# Nanobody substitutions against a Saprospirales DUF2007 protein

A phenylalanine in a loop is the most distinctive residue of this site on the DUF2007 domain-containing protein from Saprospirales. The site also includes a strand rich in hydrophobic side chains and several charged residues on helices.

Target sequence: MEMETIFISVSELKVMTAMHLLKEAGITAHHINKMDSAHANIFGEIQIIVHKEDEDKARVILQEAEII

Starting nanobody (VHH): QVQLVESGGGSVQAGGSLRLSCAASGSTFIFDIMGWYRQAPGKQRELVAAIEALGDTKYADFVKGRFTISRDNAKNTVYLQMNSLKPEDTAVYYCKAAYISYGRGLRVYNYWGQGTQVTVSS

Predicted complex (target, then binder):
């Protein structure tokens, strides 16, 4: 099952707000610090990932909430 | 096309202050995230501070309140005020800016400056 990144932020508050909105809409979402090299964990930005089949719905939700 | 140019580096004695600036040119958009990274010889590049377009900030733990990041969106410029400098802060400091495109598929466009040397002597 393929996961897609739909939101990136350094703000824990924005990440948790987005996670709440997606959860209320019944979308399975996770937040992670993506590791692509030794430098990725140092960046500290947080990514929200969802299943690929939920990507479009998740994007609409975040757009309507003005998160993105 | 997009260029990030750092300035404000140099040599200072421990306890001193420096202010780094990074001006972006060649873009028609406001970056979603701007920040500062540093790399000392023989070490990995590490985040110092980041700031989002609306002002939310993140600092590395080693900053401990000594540095303040800010930005001026009208000038497309990010700053790092560095106070109470220690020899351990000696490094090349790099500006990074990220533009995030939310459309069909999220895309991140990252831009790096070429770095400015900060040297803190005892």
């Amino acid at each position: 099952m393929e996961m897609e990144t739909i939101f990136i932020s350094v703000s824990e508050l924005k990440v948790m707000t987005a996670m709440h909105l997606l959860k209320e809409a019944g979308i399975t979402a996770h937040h992670i610090n993506k590791m692509d090299s030794a430098h990725a964990n140092i960046f500290g930005e947080i990514q929200i990932i969802v299943h690929k089949e939920d990507e479009d719905k998740a994007r609409v939700i975040l757009q309507e909430a003005e998160i993105i | 096309q997009v260029q990030l140019v750092e300035s404000g580096g140099g040599s200072v004695q421990a306890g001193g202050s420096l202010r780094l600036s990074c001006a972006a040119s060649g873009s028609t958009f406001i970056f979603d995230i701007m920040g500062w990274y540093r790399q000392a010889p023989g070490k990995q590049r590490e985040l110092v501070a980041a700031i989002e377009a609306l002002g939310d900030t993140k600092y590395a733990d080693f900053v401990k309140g000594r540095f303040t990041i800010s930005r001026d969106n009208a000038k497309n410029t990010v700053y790092l005020q560095m106070n109470s400098l220690k020899p351990e802060d000696t490094a090349v400091y790099y500006c990074k800016a990220a533009y995030i495109s939310y459309g069909r598929g999220l895309r991140v466009y990252n831009y790096w400056g070429q770095g400015t040397q900060v040297t803190v002597s005892s």

All structures and outcomes here were computed by a structure prediction model, not measured, and real binding may differ. Residues are numbered sequentially along each chain, not by an antibody scheme.

In the starting design, binder Y37, L47 and K96 lay against that phenylalanine, target F43. CDR2 faced target S9, V10, S11 and K14, while CDR3 followed the target strand from T5 to I8 and reached R59 and I68. Each step was compared with the parent sequence, meaning the best design up to that point.

## Step 1: K96F

K96F, in CDR3, was predicted to impair binding. The lysine had rested against target F43, and the variant could not be placed reliably on the target. Aromatic rings often pair well, but this position may have lacked room for a rigid ring.

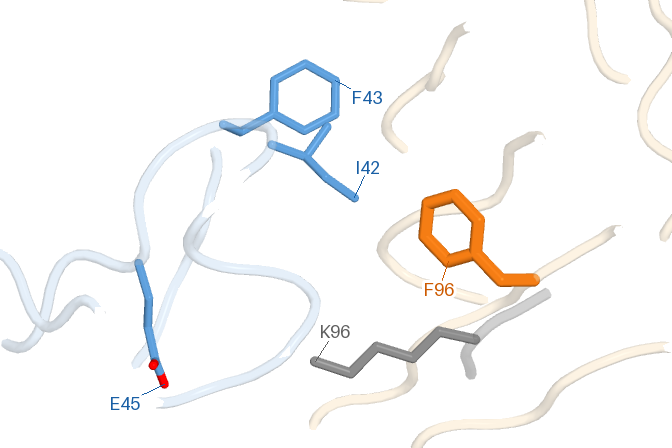
K96F beside target I42, F43 and E45, with the old side chain in gray, the new one in orange and target residues in blue. Here and below, any dashes link polar atoms that lie close in one sampled model; only those that persist from model to model count as bonds in the text.

## Step 2: E52S+L106M

E52S+L106M gave a poorer predicted binder. In CDR2, E52 had hydrogen-bonded to target S9 and the V10 backbone and formed a salt bridge with K14. In CDR3, L106 had lain along target T5 to I8. Serine is short and uncharged, so it probably could not replace the glutamate, but no dependable complex emerged and either substitution could have been responsible.

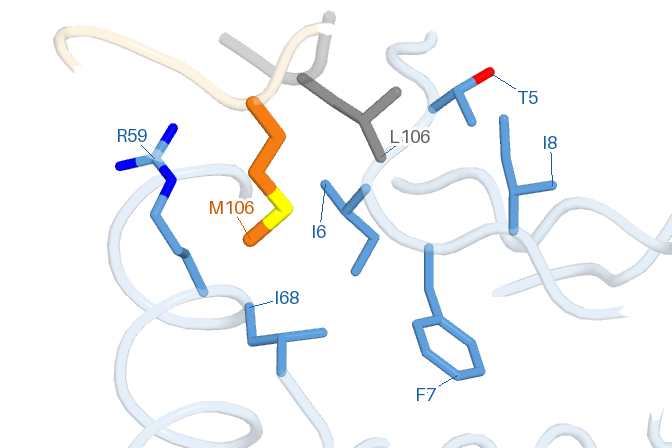
L106M, overlaid on the earlier design's pose, with target T5 to I8, R59 and I68.

## Step 3: D56P

With D56P in CDR2, the nanobody was predicted to bind worse. The aspartate had made a hydrogen bond to target S11 and a salt bridge to K14. The variant's placement was uncertain. Proline can make neither interaction, and its restricted backbone may also have distorted the loop.

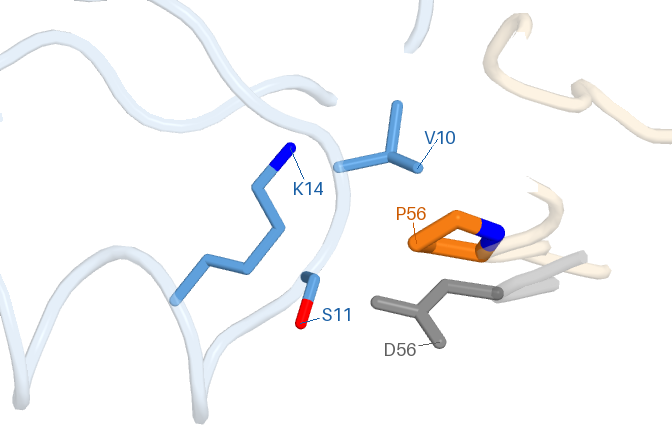
Binder D56P near target V10, S11 and K14.

## Step 4: I100T+G105S

The CDR3 pair I100T+G105S was predicted to be damaging. Binder I100 had packed against target I8, while G105 only grazed E55 and R59. The new contacts could not be established. A smaller, more polar threonine may have covered I8 less well, although its effect was not separated from that of the serine.

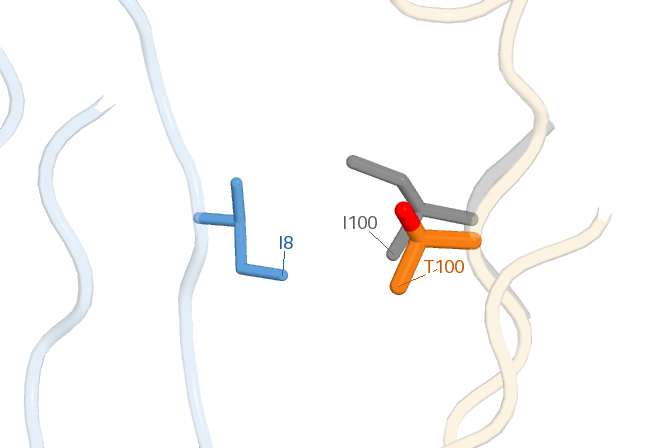
I100T, superimposed on the earlier design's pose, beside target I8.

## Step 5: Y102V+G103Y

Predicted binding worsened with Y102V+G103Y, also in CDR3. Binder Y102 had leaned on target I68, and the G103 backbone had hydrogen-bonded to R59. The model found no convincing arrangement for the variant. Losing the ring at 102 or crowding the loop at 103 could each account for the result.

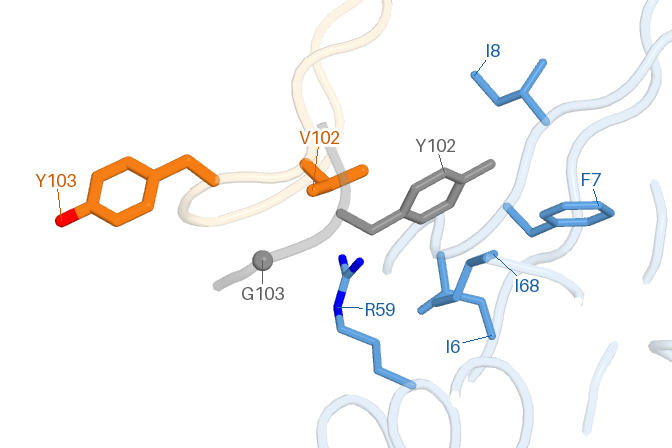
Y102V+G103Y with target I6, F7, I8, R59 and I68.

## Step 6: R104E+L106P

R104E+L106P was predicted to be tolerated, with no clear gain, and was not kept. In CDR3, R104 had brushed target R59, whereas the glutamate found no lasting partner. Proline at 106 touched target E4, T5 and E55 instead of the stretch from T5 to I8.

Binder D32 and I33 gained contact with target I8, and Y102 hydrogen-bonded to the I6 backbone. These gains may have offset the loss of the Y102 contact with I68 and the G103 bond to R59.

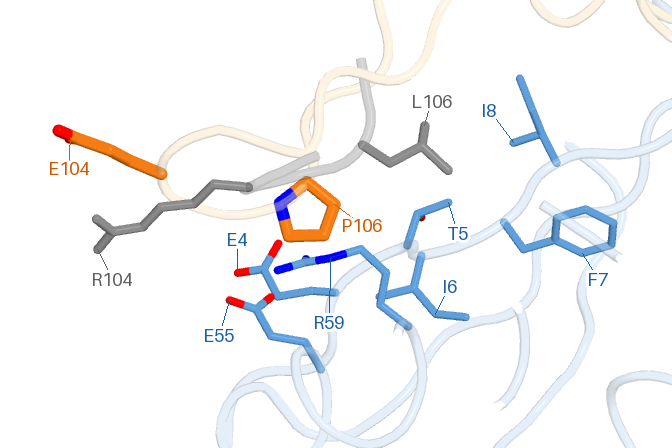
R104E+L106P with target E4 to I8, E55 and R59.

## Step 7: D56Y

D56Y left predicted binding about the same, so the starting design remained the parent sequence. Tyrosine still lay against target S11 but gave up the hydrogen bond to it and the salt bridge to K14. Elsewhere, binder K58 and K96 gained hydrogen bonds to the target backbone at G44 and N41, and G103 lost its bond to R59. The charge at binder position 56 thus seemed dispensable, pointing to backbone restriction as proline's likelier problem.

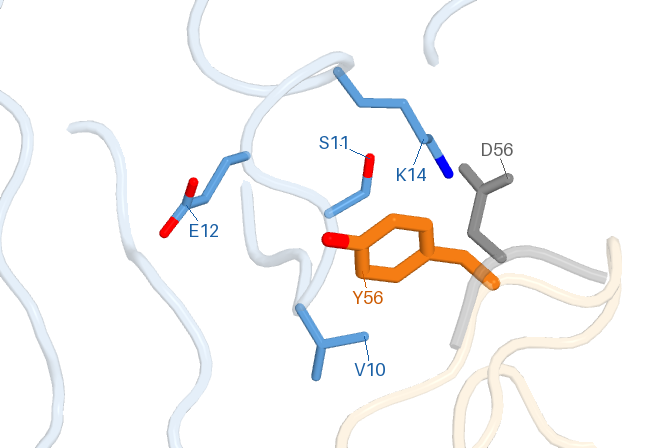
Binder D56Y near target V10, S11, E12 and K14.

## Step 8: A50P

A50P, in CDR2, was predicted to improve binding and was carried forward. Alanine had scarcely reached target V10, whereas proline packed against both V10 and F43. Its compact nonpolar ring probably filled space between these hydrophobic side chains.

Binder K58 also gained a hydrogen bond to the target G44 backbone. Along the target strand, Y102 picked up contact with I6 and a hydrogen bond to the I8 backbone, while L106 let go of F7.

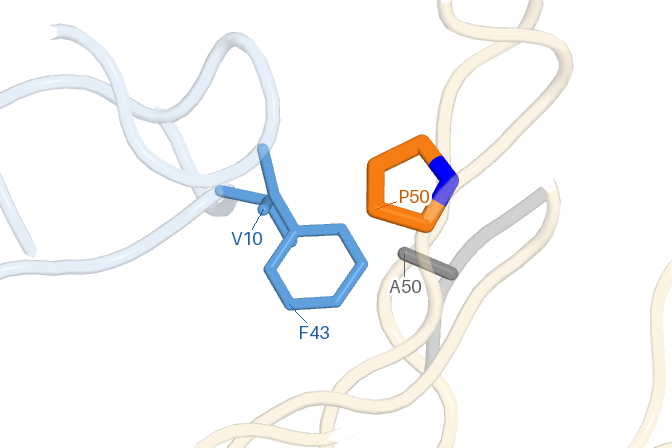
A50P with target V10 and F43.

## Step 9: D56L+Y102I

D56L+Y102I produced a far poorer predicted binder than the new parent sequence. Binder D56 had engaged target S11 and K14, and Y102 had touched I6, F7 and I68 while bonding to the I8 backbone. No trustworthy complex was obtained. Since position 56 had already accepted tyrosine, the loss of Y102 was the more plausible cause, though it was not tested alone.

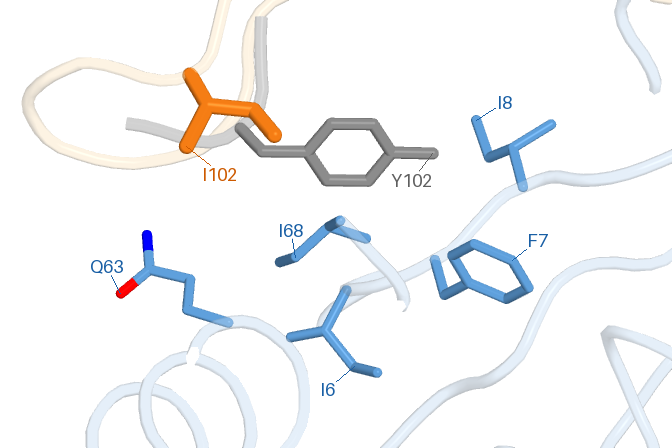
Y102I, placed on the earlier design's pose, among target I6, F7, I8, Q63 and I68.

## Step 10: G35R+Y102D

G35R+Y102D was predicted to impair binding severely. G35, in CDR1, had sat just within reach of target F43, and Y102 had covered I6, F7 and I68. The variant settled into no clear binding position. Both substitutions put charge beside hydrophobic target residues, and the arginine may also have been too large for the space.

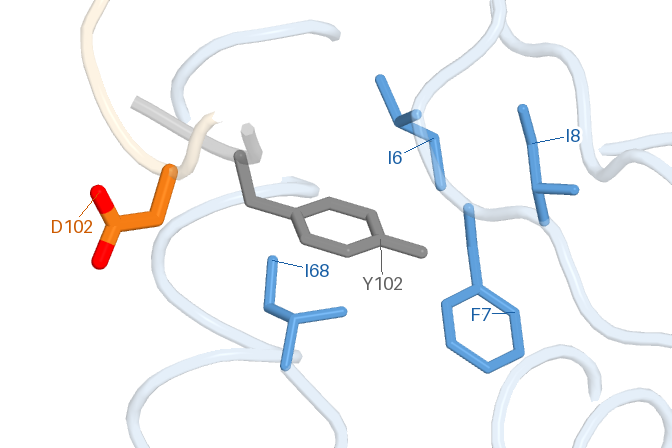
Y102D, overlaid on the earlier design's pose, with target I6, F7, I8 and I68.

## Step 11: P50I+D56N

The CDR2 variant P50I+D56N was predicted to bind much worse. It replaced the proline that spanned target V10 and F43 and the aspartate that paired with K14, and its own contacts remained unresolved. Asparagine is a mild change at a position that had not needed its charge, so a poor fit of the bulkier isoleucine seemed the likelier explanation.

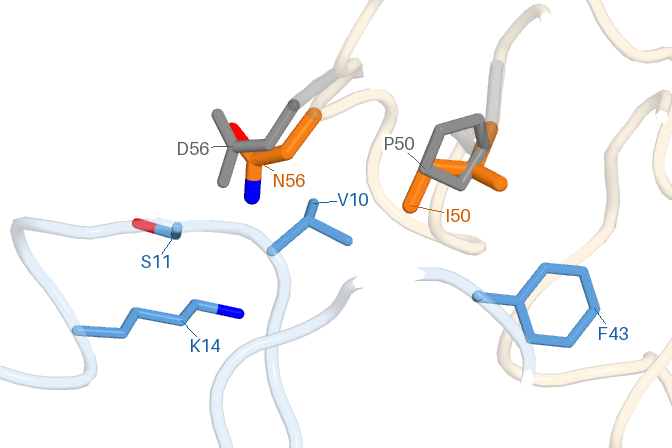
P50I+D56N near target V10, S11, K14 and F43.

## Step 12: K96V+A98T

K96V+A98T, in CDR3, was predicted to be advantageous, and both substitutions joined A50P in the parent sequence. Both positions contacted target F43 before and after. Binder N110 gained contact with target I42, while Y37 lost F43 and K58 lost G44.

Small branched side chains may have fitted around F43 better, and valine removed a nearby charge without the bulk of the phenylalanine tried earlier. Neither substitution could be credited alone.

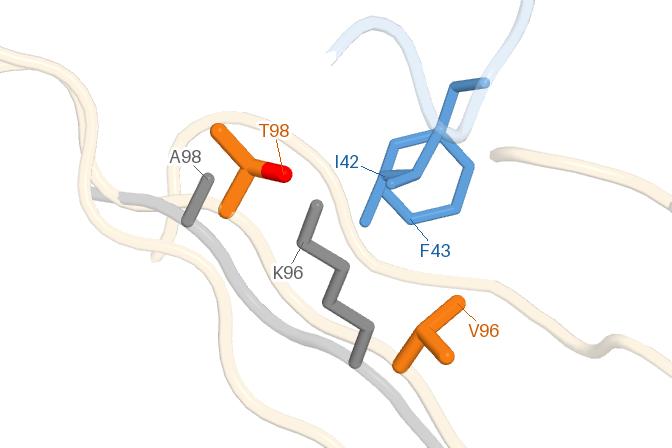
K96V+A98T beside target I42 and F43.

## Step 13: N110L

N110L, late in CDR3, was predicted to be highly damaging. Asparagine had rested on target I42, and with leucine the nanobody could not be positioned with confidence. The contacts did not explain this, since leucine would ordinarily suit an isoleucine neighbor.

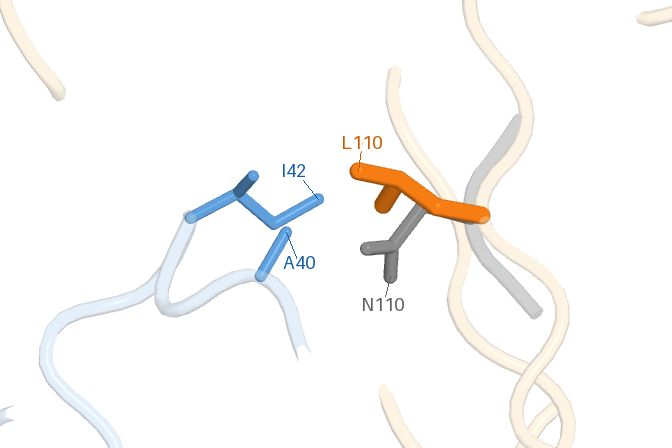
N110L, superimposed on the earlier design's pose, near target A40 and I42.

## Step 14: R104K

R104K made little difference to predicted binding and was not adopted. In this parent sequence, binder R104 formed a salt bridge with the target's D56, whereas lysine held no consistent contact despite having the same charge. That bridge apparently contributed little.

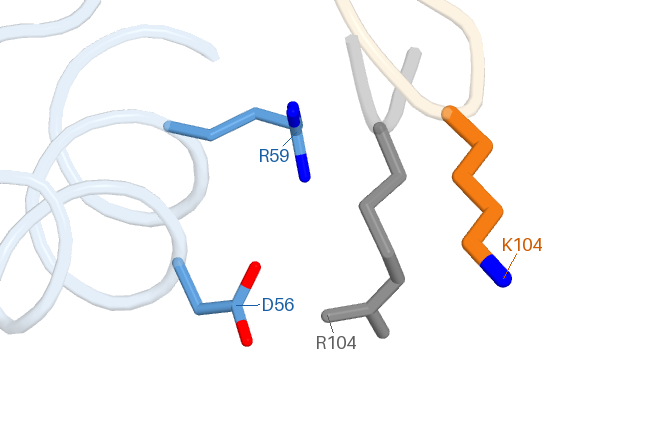
R104K with target D56 and R59.

## Step 15: G103Y+V108I

The CDR3 substitutions G103Y+V108I yielded a poorer predicted binder. Tyrosine at 103 lost the backbone hydrogen bond to target R59 and found no stable replacement. V108 had packed against target H39, while isoleucine only skimmed I8.

Binder Y102 also lost target F7 and I68, and L106 lost I6. New contacts from binder I33 to target E45 and binder D56 to K14 seemingly did not make up for the looser CDR3.

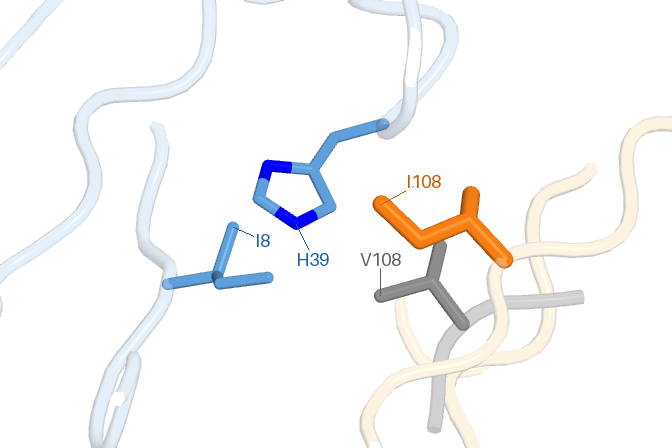
V108I with target I8 and H39.

## Step 16: I33A+E52Q

I33A+E52Q was predicted to bind worse. In CDR1, alanine at 33 kept contact with target F43 but no longer reached V10. Glutamine at 52 lay against target V10 and S11, without the glutamate's hydrogen bonds to S9 and the V10 backbone or its salt bridge to K14. Reduced packing, lost polar interactions or both could have been responsible.

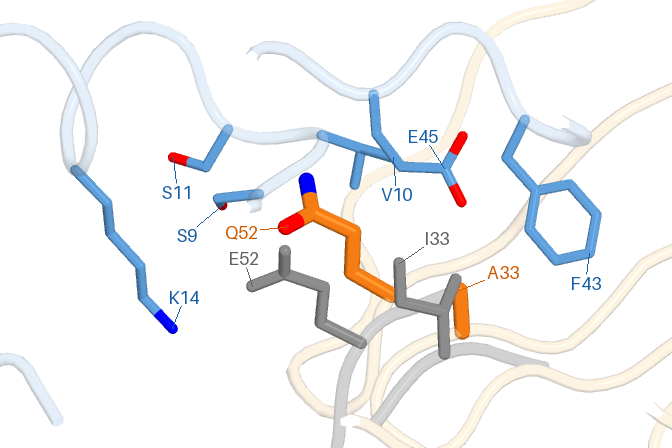
I33A+E52Q among target S9, V10, S11, K14, F43 and E45.

## Step 17: D56Q+G105P

D56Q+G105P gave a better predicted binder, which became the parent sequence. Glutamine stayed against target S11 but lost the hydrogen bond there and the salt bridge to K14. Proline at 105 gave up the glycine's backbone hydrogen bond to target E55 and only lightly touched E4. Binder R104 moved against the like-charged target R59, and Y102 lost F7.

These contacts did not explain the gain. Proline may have stiffened CDR3 in a useful shape, but the two substitutions were not tested separately.

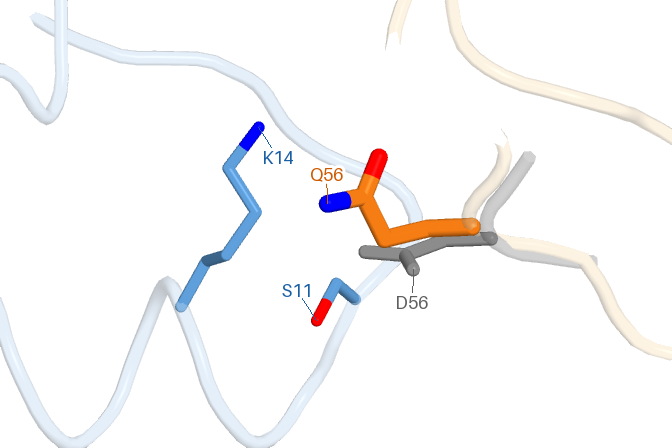
Binder D56Q beside target S11 and K14.

## Step 18: A97S

A97S, in CDR3, was predicted to be neutral and was not retained. Alanine had made glancing contact with target I42 and F43, and serine did so with F43 alone, suggesting a peripheral position. Binder Y102 gained target I6 and F7, while R104 stopped packing against R59 and L106 against I8.

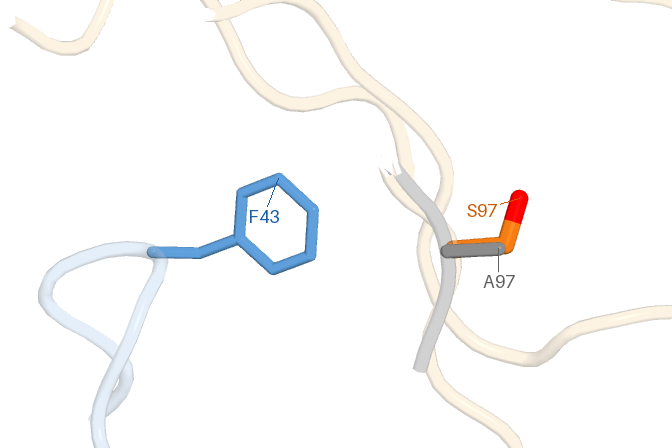
A97S near target F43.

## The final design: A50P+D56Q+K96V+A98T+G105P

The best design came from step 17. It was predicted to bind far better than the starting nanobody, although confidence in its modelled interface was only moderate.

Final sequence: QVQLVESGGGSVQAGGSLRLSCAASGSTFIFDIMGWYRQAPGKQRELVAPIEALGQTKYADFVKGRFTISRDNAKNTVYLQMNSLKPEDTAVYYCVATYISYGRPLRVYNYWGQGTQVTVSS

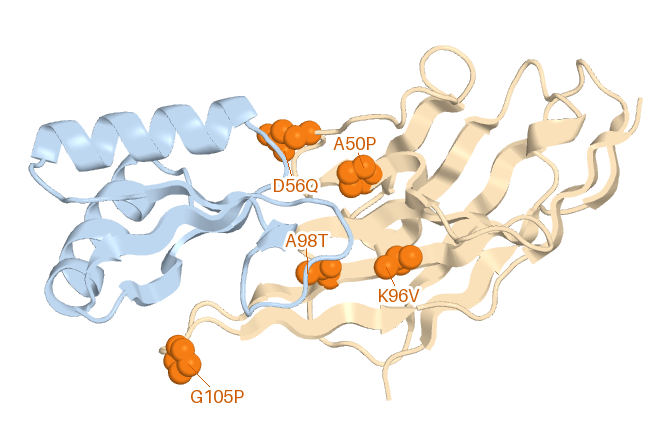
The whole final complex, with the target in pale blue, the binder in pale orange and side chains that differ from the start as orange spheres.

## What the predictions favored

Around target V10, I42 and F43, the predictions favored compact, uncharged side chains at binder P50, V96 and T98, alongside I33, N110 and the framework residues Y37 and L47. Only P50 was shown to help on its own. Phenylalanine at 96 and leucine at 110 were each predicted to impair binding, so added hydrophobicity was not enough.

At target S9 to K14, the favored designs kept glutamate at binder 52 with its hydrogen bonds and salt bridge, although its replacements were only tried in pairs. Binder position 56 could do without a charge, accepting tyrosine or, alongside G105P, glutamine. Proline there was disfavored.

Along the target strand and toward R59 and I68, the predictions favored a hydrophobic I100, an aromatic Y102 and glycine at 103, again on evidence from paired substitutions. Binder positions 104 to 106 were more accommodating, with proline at 105 in the best design. Overall, the predictions argued against removing the ring at 102, enlarging residue 103, or bringing a bulky or charged side chain up to target F43.